Researcher: How does the starting design, an 85-residue minibinder, sit on its target, a bacterial DNA-deoxyinosine glycosylase?

Target: MHKQSFAAIISELPKTLILGSLPGDISLEVNQYYGHPRNRFWKMMFEIFETEFSEDYEIRKQLILQNKFALWDVAHSADRKGSMDVDMKNVLPNQIDELLNEYPTIDKIIFNGKKSEQLFWKYFDEKTSIEYISLPSTSPANAQFSYERLLKIWKNAII

Starting binder: QHVDEKYLPDSTPAERSMIAAAGQEAIEQGFNSDSPPLRVVYPDGSVLNLFVDGDEITAYVRLASGRRLEVRMTRDEARAAAAAQ

The predicted pose of the binder on its target:
């Protein structure tokens, strides 16, 4: 089944780009980054930035933008039948090199999960100006990481 | 070198040896599915990013020439290839 990722959430002077691989089916259904109700991404970001949690997507986006984050995925599109057990086929990567050239203030890339990082190194080269950080996935499918453990790791990478 | 042509039909013996050595290094360092990739920058500018997931090892290589390699092997294949040298 052909699936397409979202446009980047990005402002004028971002410092940190967070990359997933391709949105999960629930996120695509609701048309929101990390839209699965049990994805821990938003809860963690509000807690890290000491802001009252909100389910309002516009408030969520403003939290990210105000803290100089950008959100995107490594894949622009791909064919995917399942979720975790099927390799993506016919991957078309996003134009990440072009994004980095347009926003040269980005000096950190965070991979949200191993799949995003694997896909990244398949298509893109390291840039010496950028720090690359591998983080465990915020997806509820990553059951081996409790919320508290995940929060500690993500907060250390962000702060 | 025990990474066979079915995984790397266009690779050279030197390229296969390099990737197998990196695989063995990851095994020796105790890499697992929770580890970040083993990253190696070679003197010629080639870059390797190698992932371990259970028994599967996947390496993504950008050679100095610009040529890209993707190699999959098992832990046993990596050990066997390293032992052959």
């Amino acid at each position: 089944m052909h699936k397409q990722s979202f446009a980047a959430i990005i402002s004028e002077l971002p410092k940190t780009l967070i990359l997933g691989s391709l949105p999960g089916d629930i996120s695509l259904e609701v048309n929101q980054y990390y839209g699965h109700p049990r994805n821990r991404f938003w809860k963690m970001m509000f807690e890290i930035f000491e802001t009252e949690f909100s389910e309002d997507y516009e408030i969520r986006k403003q939290l990210i933008l105000q803290n100089k984050f950008a959100l995107w995925d490594v894949a622009h599109s791909a064919d995917r039948k399942g979720s975790m057990d099927v390799d993506m086929k016919n991957v078309l990567p996003n134009q990440i090199d072009e994004l980095l050239n347009e926003y040269p203030t980005i000096d950190k890339i965070i991979f949200n999960g191993k799949k995003s990082e694997q896909l990244f190194w398949k298509y893109f080269d390291e840039k010496t100006s950028i720090e690359y950080i591998s983080l465990p996935s915020t997806s509820p499918a990553n059951a081996q990481f409790s919320y508290e453990r995940l929060l500690k790791i993500w907060k250390n990478a962000i702060i | 070198q025990h990474v066979d042509e079915k995984y790397l039909p266009d690779s050279t013996p030197a390229e296969r040896s390099m990737i197998a050595a990196a695989g063995q290094e990851a095994i020796e360092q105790g890499f697992n599915s929770d580890s970040p990739p083993l990253r190696v920058v070679y003197p010629d500018g080639s870059v390797l990013n190698l992932f371990v997931d259970g028994d599967e090892i996947t390496a993504y290589v950008r050679l100095a020439s610009g040529r890209r390699l993707e190699v999959r092997m098992t832990r046993d294949e990596a050990r066997a290839a390293a032992a052959a040298q």

Modeller: All the structures and outcomes here are computed, with no lab measurement behind them. The binder lays its strands across a helical part of the target. Its Phe51 packs against target Lys114, Glu117, Gln118 and Trp121, and its Tyr60 against Gln118, Trp121 and Lys122. Around these rings, salt bridges join binder Arg39 to Glu126, Arg62 and Arg68 to Asp125, and Glu70 to Lys122. The backbone of binder Ser33 and Val52 hydrogen-bonds to target Lys114.

Researcher: What does S33D/L48A do, in a binder loop and the third strand?

Modeller: It ranks better and becomes the baseline. Binder Asp33 keeps serine's backbone hydrogen bond to target Lys114, while position 48 has no steady contact before or after. Elsewhere, binder Asp53 gains a salt bridge to Lys114, and binder Asn49 loses its hydrogen bond to target Trp121. More negative charge near the lysine may help, but the two edits share the credit.

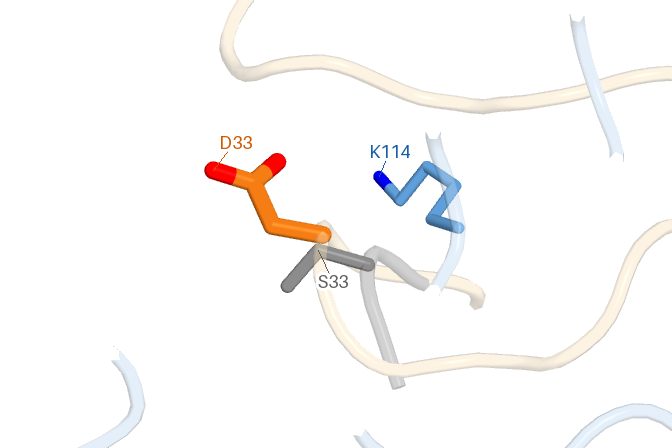
S33D is shown with target Lys114, with the old side chain gray, the new one orange and the target blue. Only one of the repeated predictions is pictured each time, with dashes for its possible hydrogen bonds; only those that persist from model to model count as bonds in the text.

Researcher: And V52L/D53S, both in the third strand?

Modeller: Predicted affinity falls, and the variant has no reliable pose. In the baseline, binder Val52 hydrogen-bonds to target Lys114 through its backbone, and Asp53 forms the salt bridge and a hydrogen bond to target Gln118. Serine cannot supply that charge, a plausible cause, though leucine may contribute.

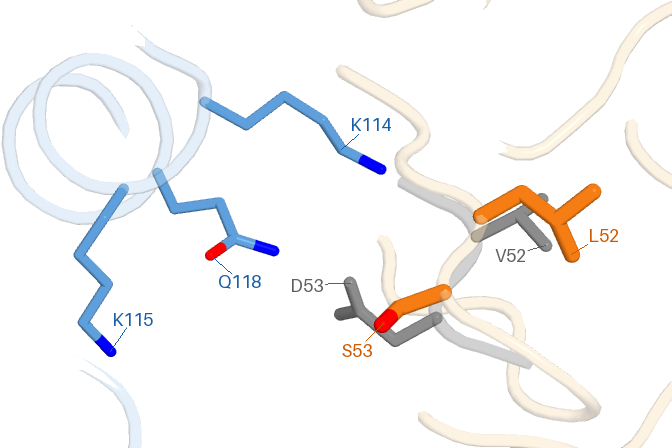
V52L/D53S is shown with target Lys114, Lys115 and Gln118.

Researcher: How does F51P/E70V fare, in the third and fifth strands?

Modeller: It ranks far worse, with no trustworthy placement on the target. Proline removes the ring lying on the target helix and lacks the backbone NH that strands use for pairing. Valine removes the charge that met target Lys122. Either could be responsible.

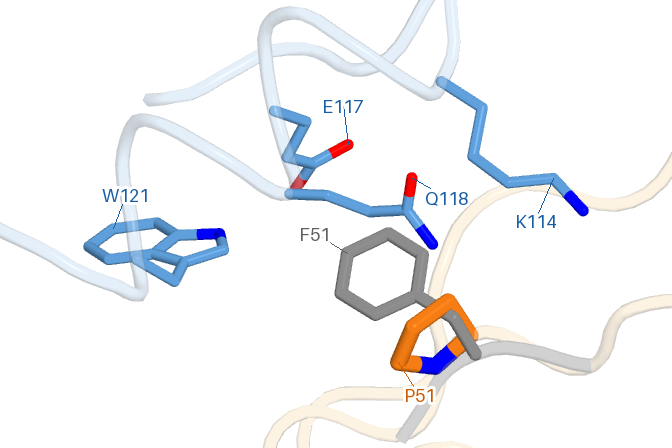
F51P, laid onto the earlier design's pose, is shown with target Lys114, Glu117, Gln118 and Trp121.

Researcher: What about Y60F/R68M, in the fourth and fifth strands?

Modeller: That is a large predicted loss, and the pose becomes uncertain. Phenylalanine keeps the ring of binder Tyr60 but drops its hydroxyl. Binder Arg68 lies against target Tyr123 and Phe124, hydrogen-bonds to the Phe124 backbone and pairs with Asp125. Methionine could mimic the packing but hardly the polar bonds, so it seems the likelier cause.

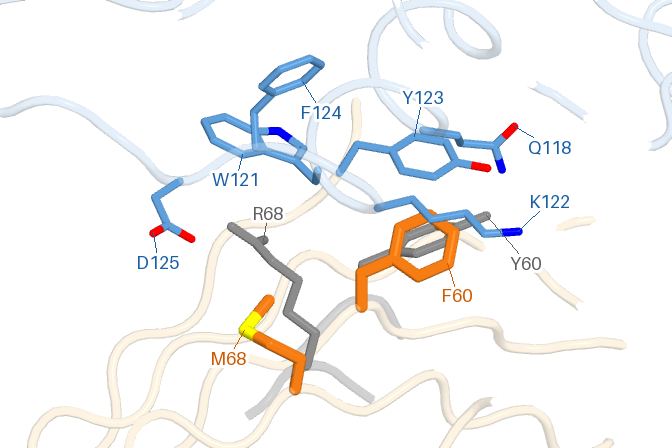
Y60F/R68M, laid onto the earlier design's pose, is shown with target Gln118, Trp121, Lys122, Tyr123, Phe124 and Asp125.

Researcher: What happens with A21R, in the binder's first helix?

Modeller: The variant ranks worse. Neither alanine nor arginine is in steady touch with the target, so the contacts don't explain it.

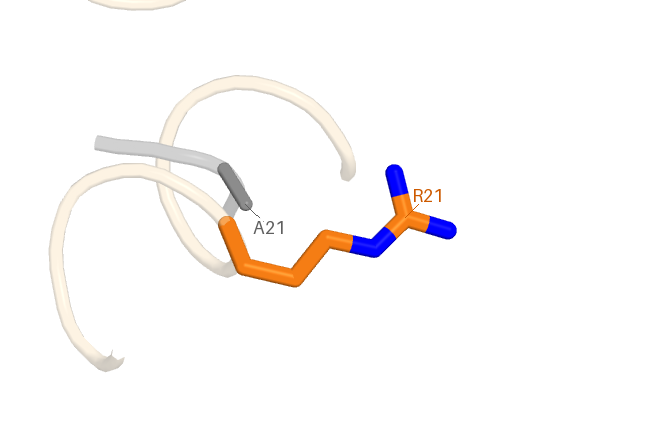
A21R is shown, with no target residue near enough to draw.

Researcher: And the strand edits F51Q/R68L?

Modeller: Predicted affinity falls sharply, and no dependable pose emerges. Glutamine replaces the binder's broad hydrophobic ring with a flexible polar group, and leucine cannot pair with target Asp125 as arginine does. Packing and charge go together, so their costs can't be separated.

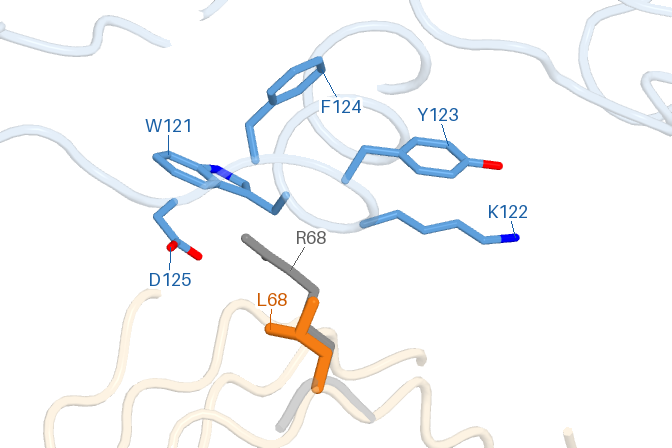
R68L, laid onto the earlier design's pose, is shown with target Trp121, Lys122, Tyr123, Phe124 and Asp125.

Researcher: Where does S11V/R79L land, in a loop and the second helix?

Modeller: It is a predicted gain, and both edits join the baseline. Each puts a hydrophobic side chain in place of a polar one, but neither position makes steady contact with the target before or after. Any benefit is presumably indirect.

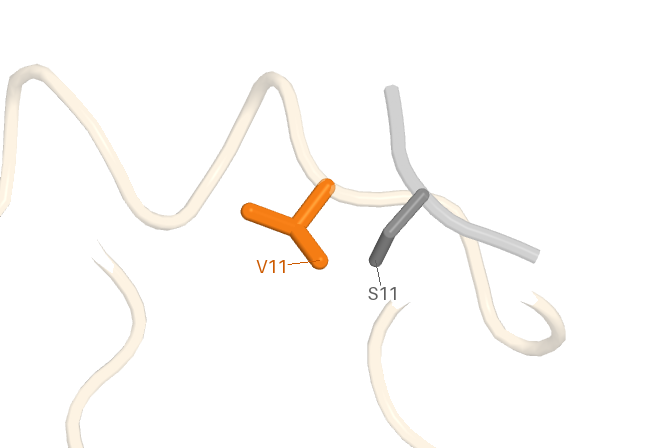
S11V is shown, with no target residue near enough to draw.

Researcher: What does D33G do in its loop?

Modeller: It ranks worse. Binder Gly33 still makes the backbone hydrogen bond to target Lys114, and binder Pro36 gains packing on target Ser134, but binder Asp53 loses its bond to target Gln118. Aspartate may offer a useful charge near the lysine, or a less floppy loop than glycine does.

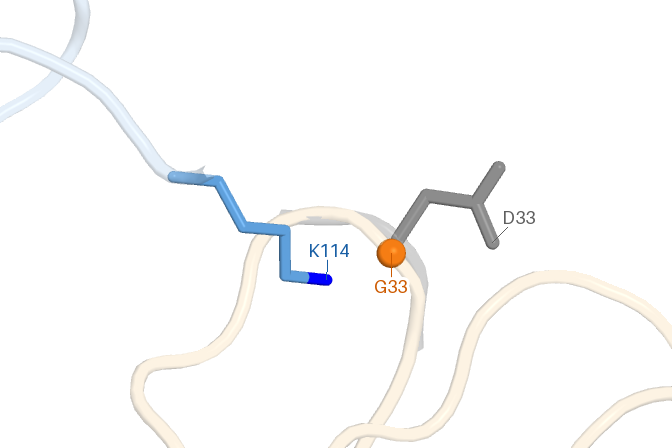
D33G is shown with target Lys114.

Researcher: And D33V/D34N, in the same loop?

Modeller: The predicted loss is large. Binder Val33 keeps the backbone bond to target Lys114, and Asn34 hydrogen-bonds to target Gln144 as aspartate does. However, binder Asp53 loses its links to both Lys114 and Gln118. With its own bonds intact, the loop may be missing its negative charges or its former shape.

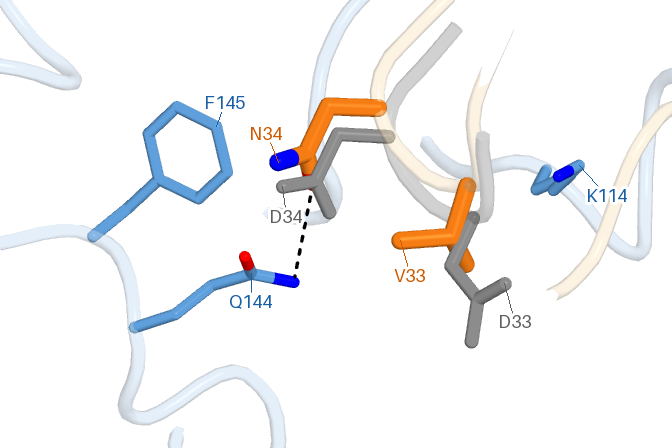
D33V/D34N is shown with target Lys114, Gln144 and Phe145.

Researcher: How about R39M, in the second strand?

Modeller: Predicted affinity drops. Binder Arg39 packs against target Glu126 and forms a salt bridge with it, whereas methionine rests on target Trp121. The new hydrophobic contact apparently doesn't repay the lost charge pair.

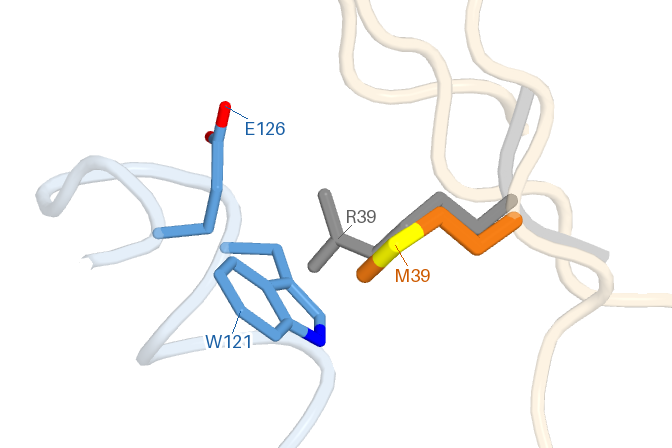
R39M is shown with target Trp121 and Glu126.

Researcher: What comes of N49W/Y60Q, in the third and fourth strands?

Modeller: It ranks far worse and cannot be placed with confidence. Both original binder residues pack on target Trp121. A bulky tryptophan at 49 may crowd that spot, while glutamine at 60 gives up the ring that also covers target Gln118 and Lys122. The pair leaves open which matters more.

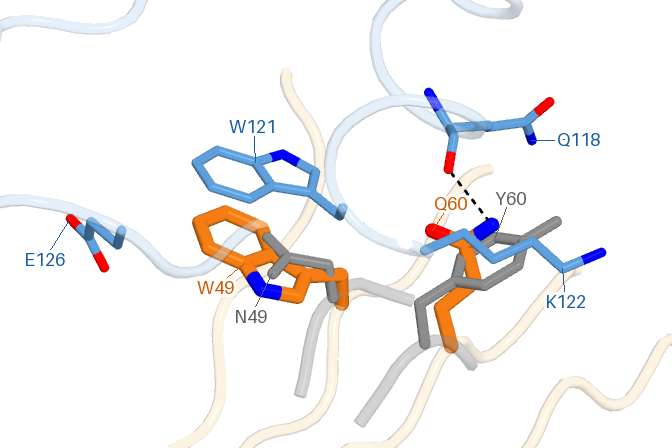
N49W/Y60Q is shown with target Gln118, Trp121, Lys122 and Glu126.

Researcher: And F51V/E70D?

Modeller: Predicted affinity falls steeply, with no reliable pose. Valine is hydrophobic but probably too small to span the target helix as phenylalanine does. Aspartate keeps the charge of binder Glu70 with less reach toward target Lys122, so either shortening could matter.

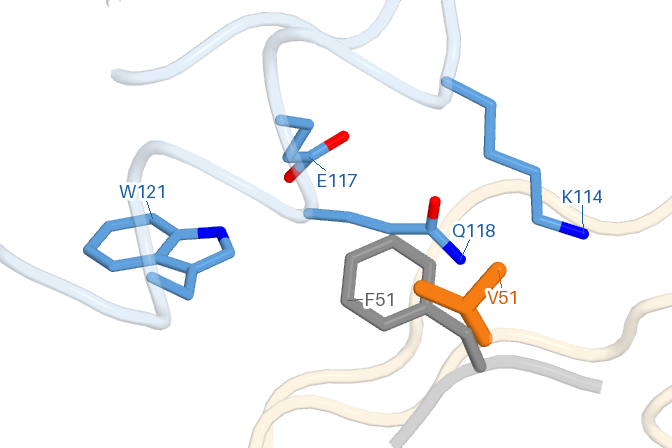
F51V, laid onto the earlier design's pose, is shown with target Lys114, Glu117, Gln118 and Trp121.

Researcher: What about F51Y alone?

Modeller: It ranks far worse, and the pose is again uncertain. The only addition is a hydroxyl on the ring that sits among target Lys114, Glu117, Gln118 and Trp121. The site may lack room for it, or bury it without a partner. This isolates position 51 and suggests a close fit to phenylalanine, consistent with the proline, glutamine and valine variants.

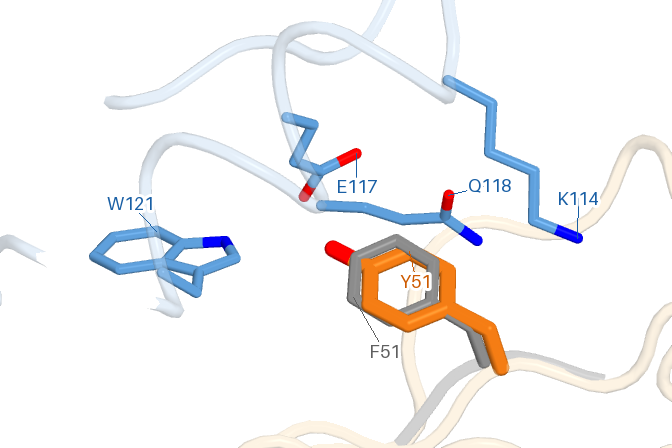
F51Y is shown with target Lys114, Glu117, Gln118 and Trp121.

Researcher: How does D34E/V52F compare, in the loop and the third strand?

Modeller: It brings a large predicted loss. Binder Glu34 only grazes target Gln144, where aspartate makes a hydrogen bond. Binder Phe52 keeps the backbone bond to target Lys114, but Asp53 loses its bond to target Gln118. Both side chains grow, and either might disturb the fit.

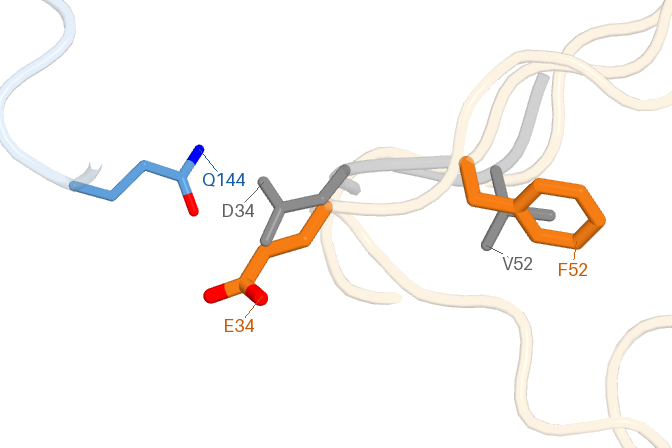
D34E/V52F is shown with target Gln144.

Researcher: And R39A?

Modeller: That ranks worse. Alanine loses the salt bridge to target Glu126 and has no steady contact of its own. Binder Arg62 gains packing on target Trp121, and binder Arg68 shifts its hydrogen bonding from the target backbone at Tyr123 to Trp121 and Lys122. As with methionine, new contacts don't seem to replace the charge pair.

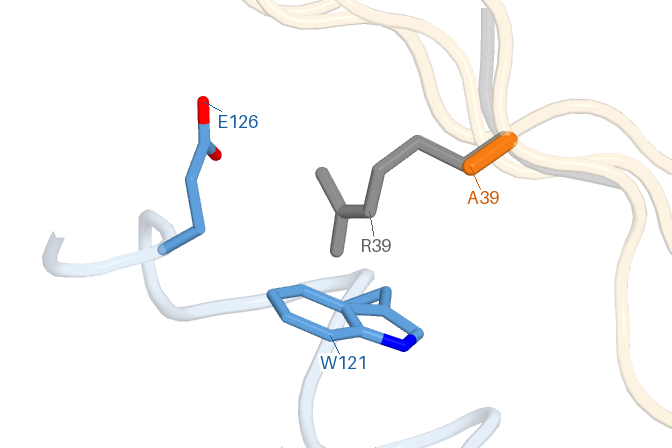
R39A is shown with target Trp121 and Glu126.

Researcher: What does Y7R do, in the first strand?

Modeller: It ranks far better and becomes the baseline. Neither residue at 7 contacts the target steadily, but binder Val3 now packs on target Lys122 and Tyr123. The edit may let the binder's N-terminal segment settle against the target. Binder Asp53 loses its bond to target Gln118 here too, so that bond looks dispensable.

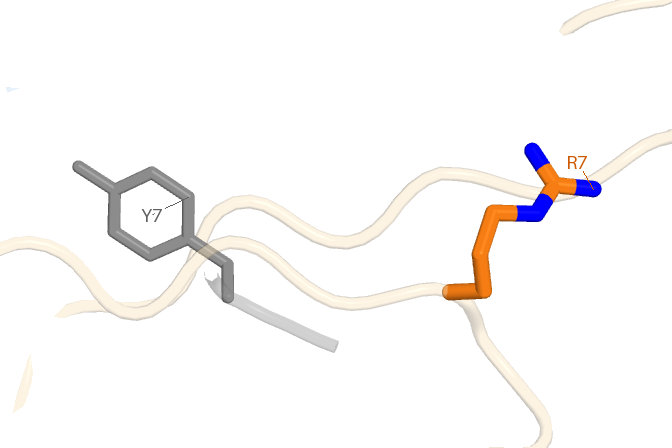
Y7R is shown with the old binder laid onto the new pose and no target residue near enough to draw.

Researcher: Which design is best overall?

Modeller: The one carrying Y7R/S11V/S33D/L48A/R79L, which ranks far better than the start and has a confidently predicted interface.

Final binder: QHVDEKRLPDVTPAERSMIAAAGQEAIEQGFNDDSPPLRVVYPDGSVANLFVDGDEITAYVRLASGRRLEVRMTRDEALAAAAAQ

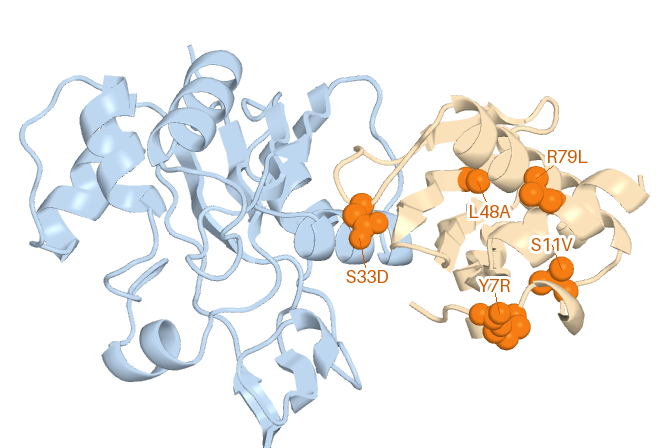
The whole final complex is shown with the target pale blue, the binder pale orange and side chains that differ from the start as orange spheres.

Researcher: So what does this target want from a binder?

Modeller: The predictions favor an aromatic center ringed by complementary charges. Binder Phe51 lies on the target helix, with Tyr60 and Asn49 beside it on target Trp121. Acidic binder residues suit the target's lysines: Asp33 and Asp53 at Lys114, and Glu5 and Glu70 at Lys122, where Val3 adds packing. Binder Asp34 bonds to target Gln144. The target's acidic loop suits arginines, with Arg39 at Glu126 and Arg62 and Arg68 at Asp125.

Single edits give the clearest support for Phe51, Arg39, Asp33 and, away from the contacts, Arg7 and Ala21. The case for the rest comes from paired edits or the modelled structure. The predictions argue against replacing Phe51, even with tyrosine, and against neutralizing the surrounding charges. Less certainly, they disfavor bulkier side chains at binder positions 34, 49 and 52.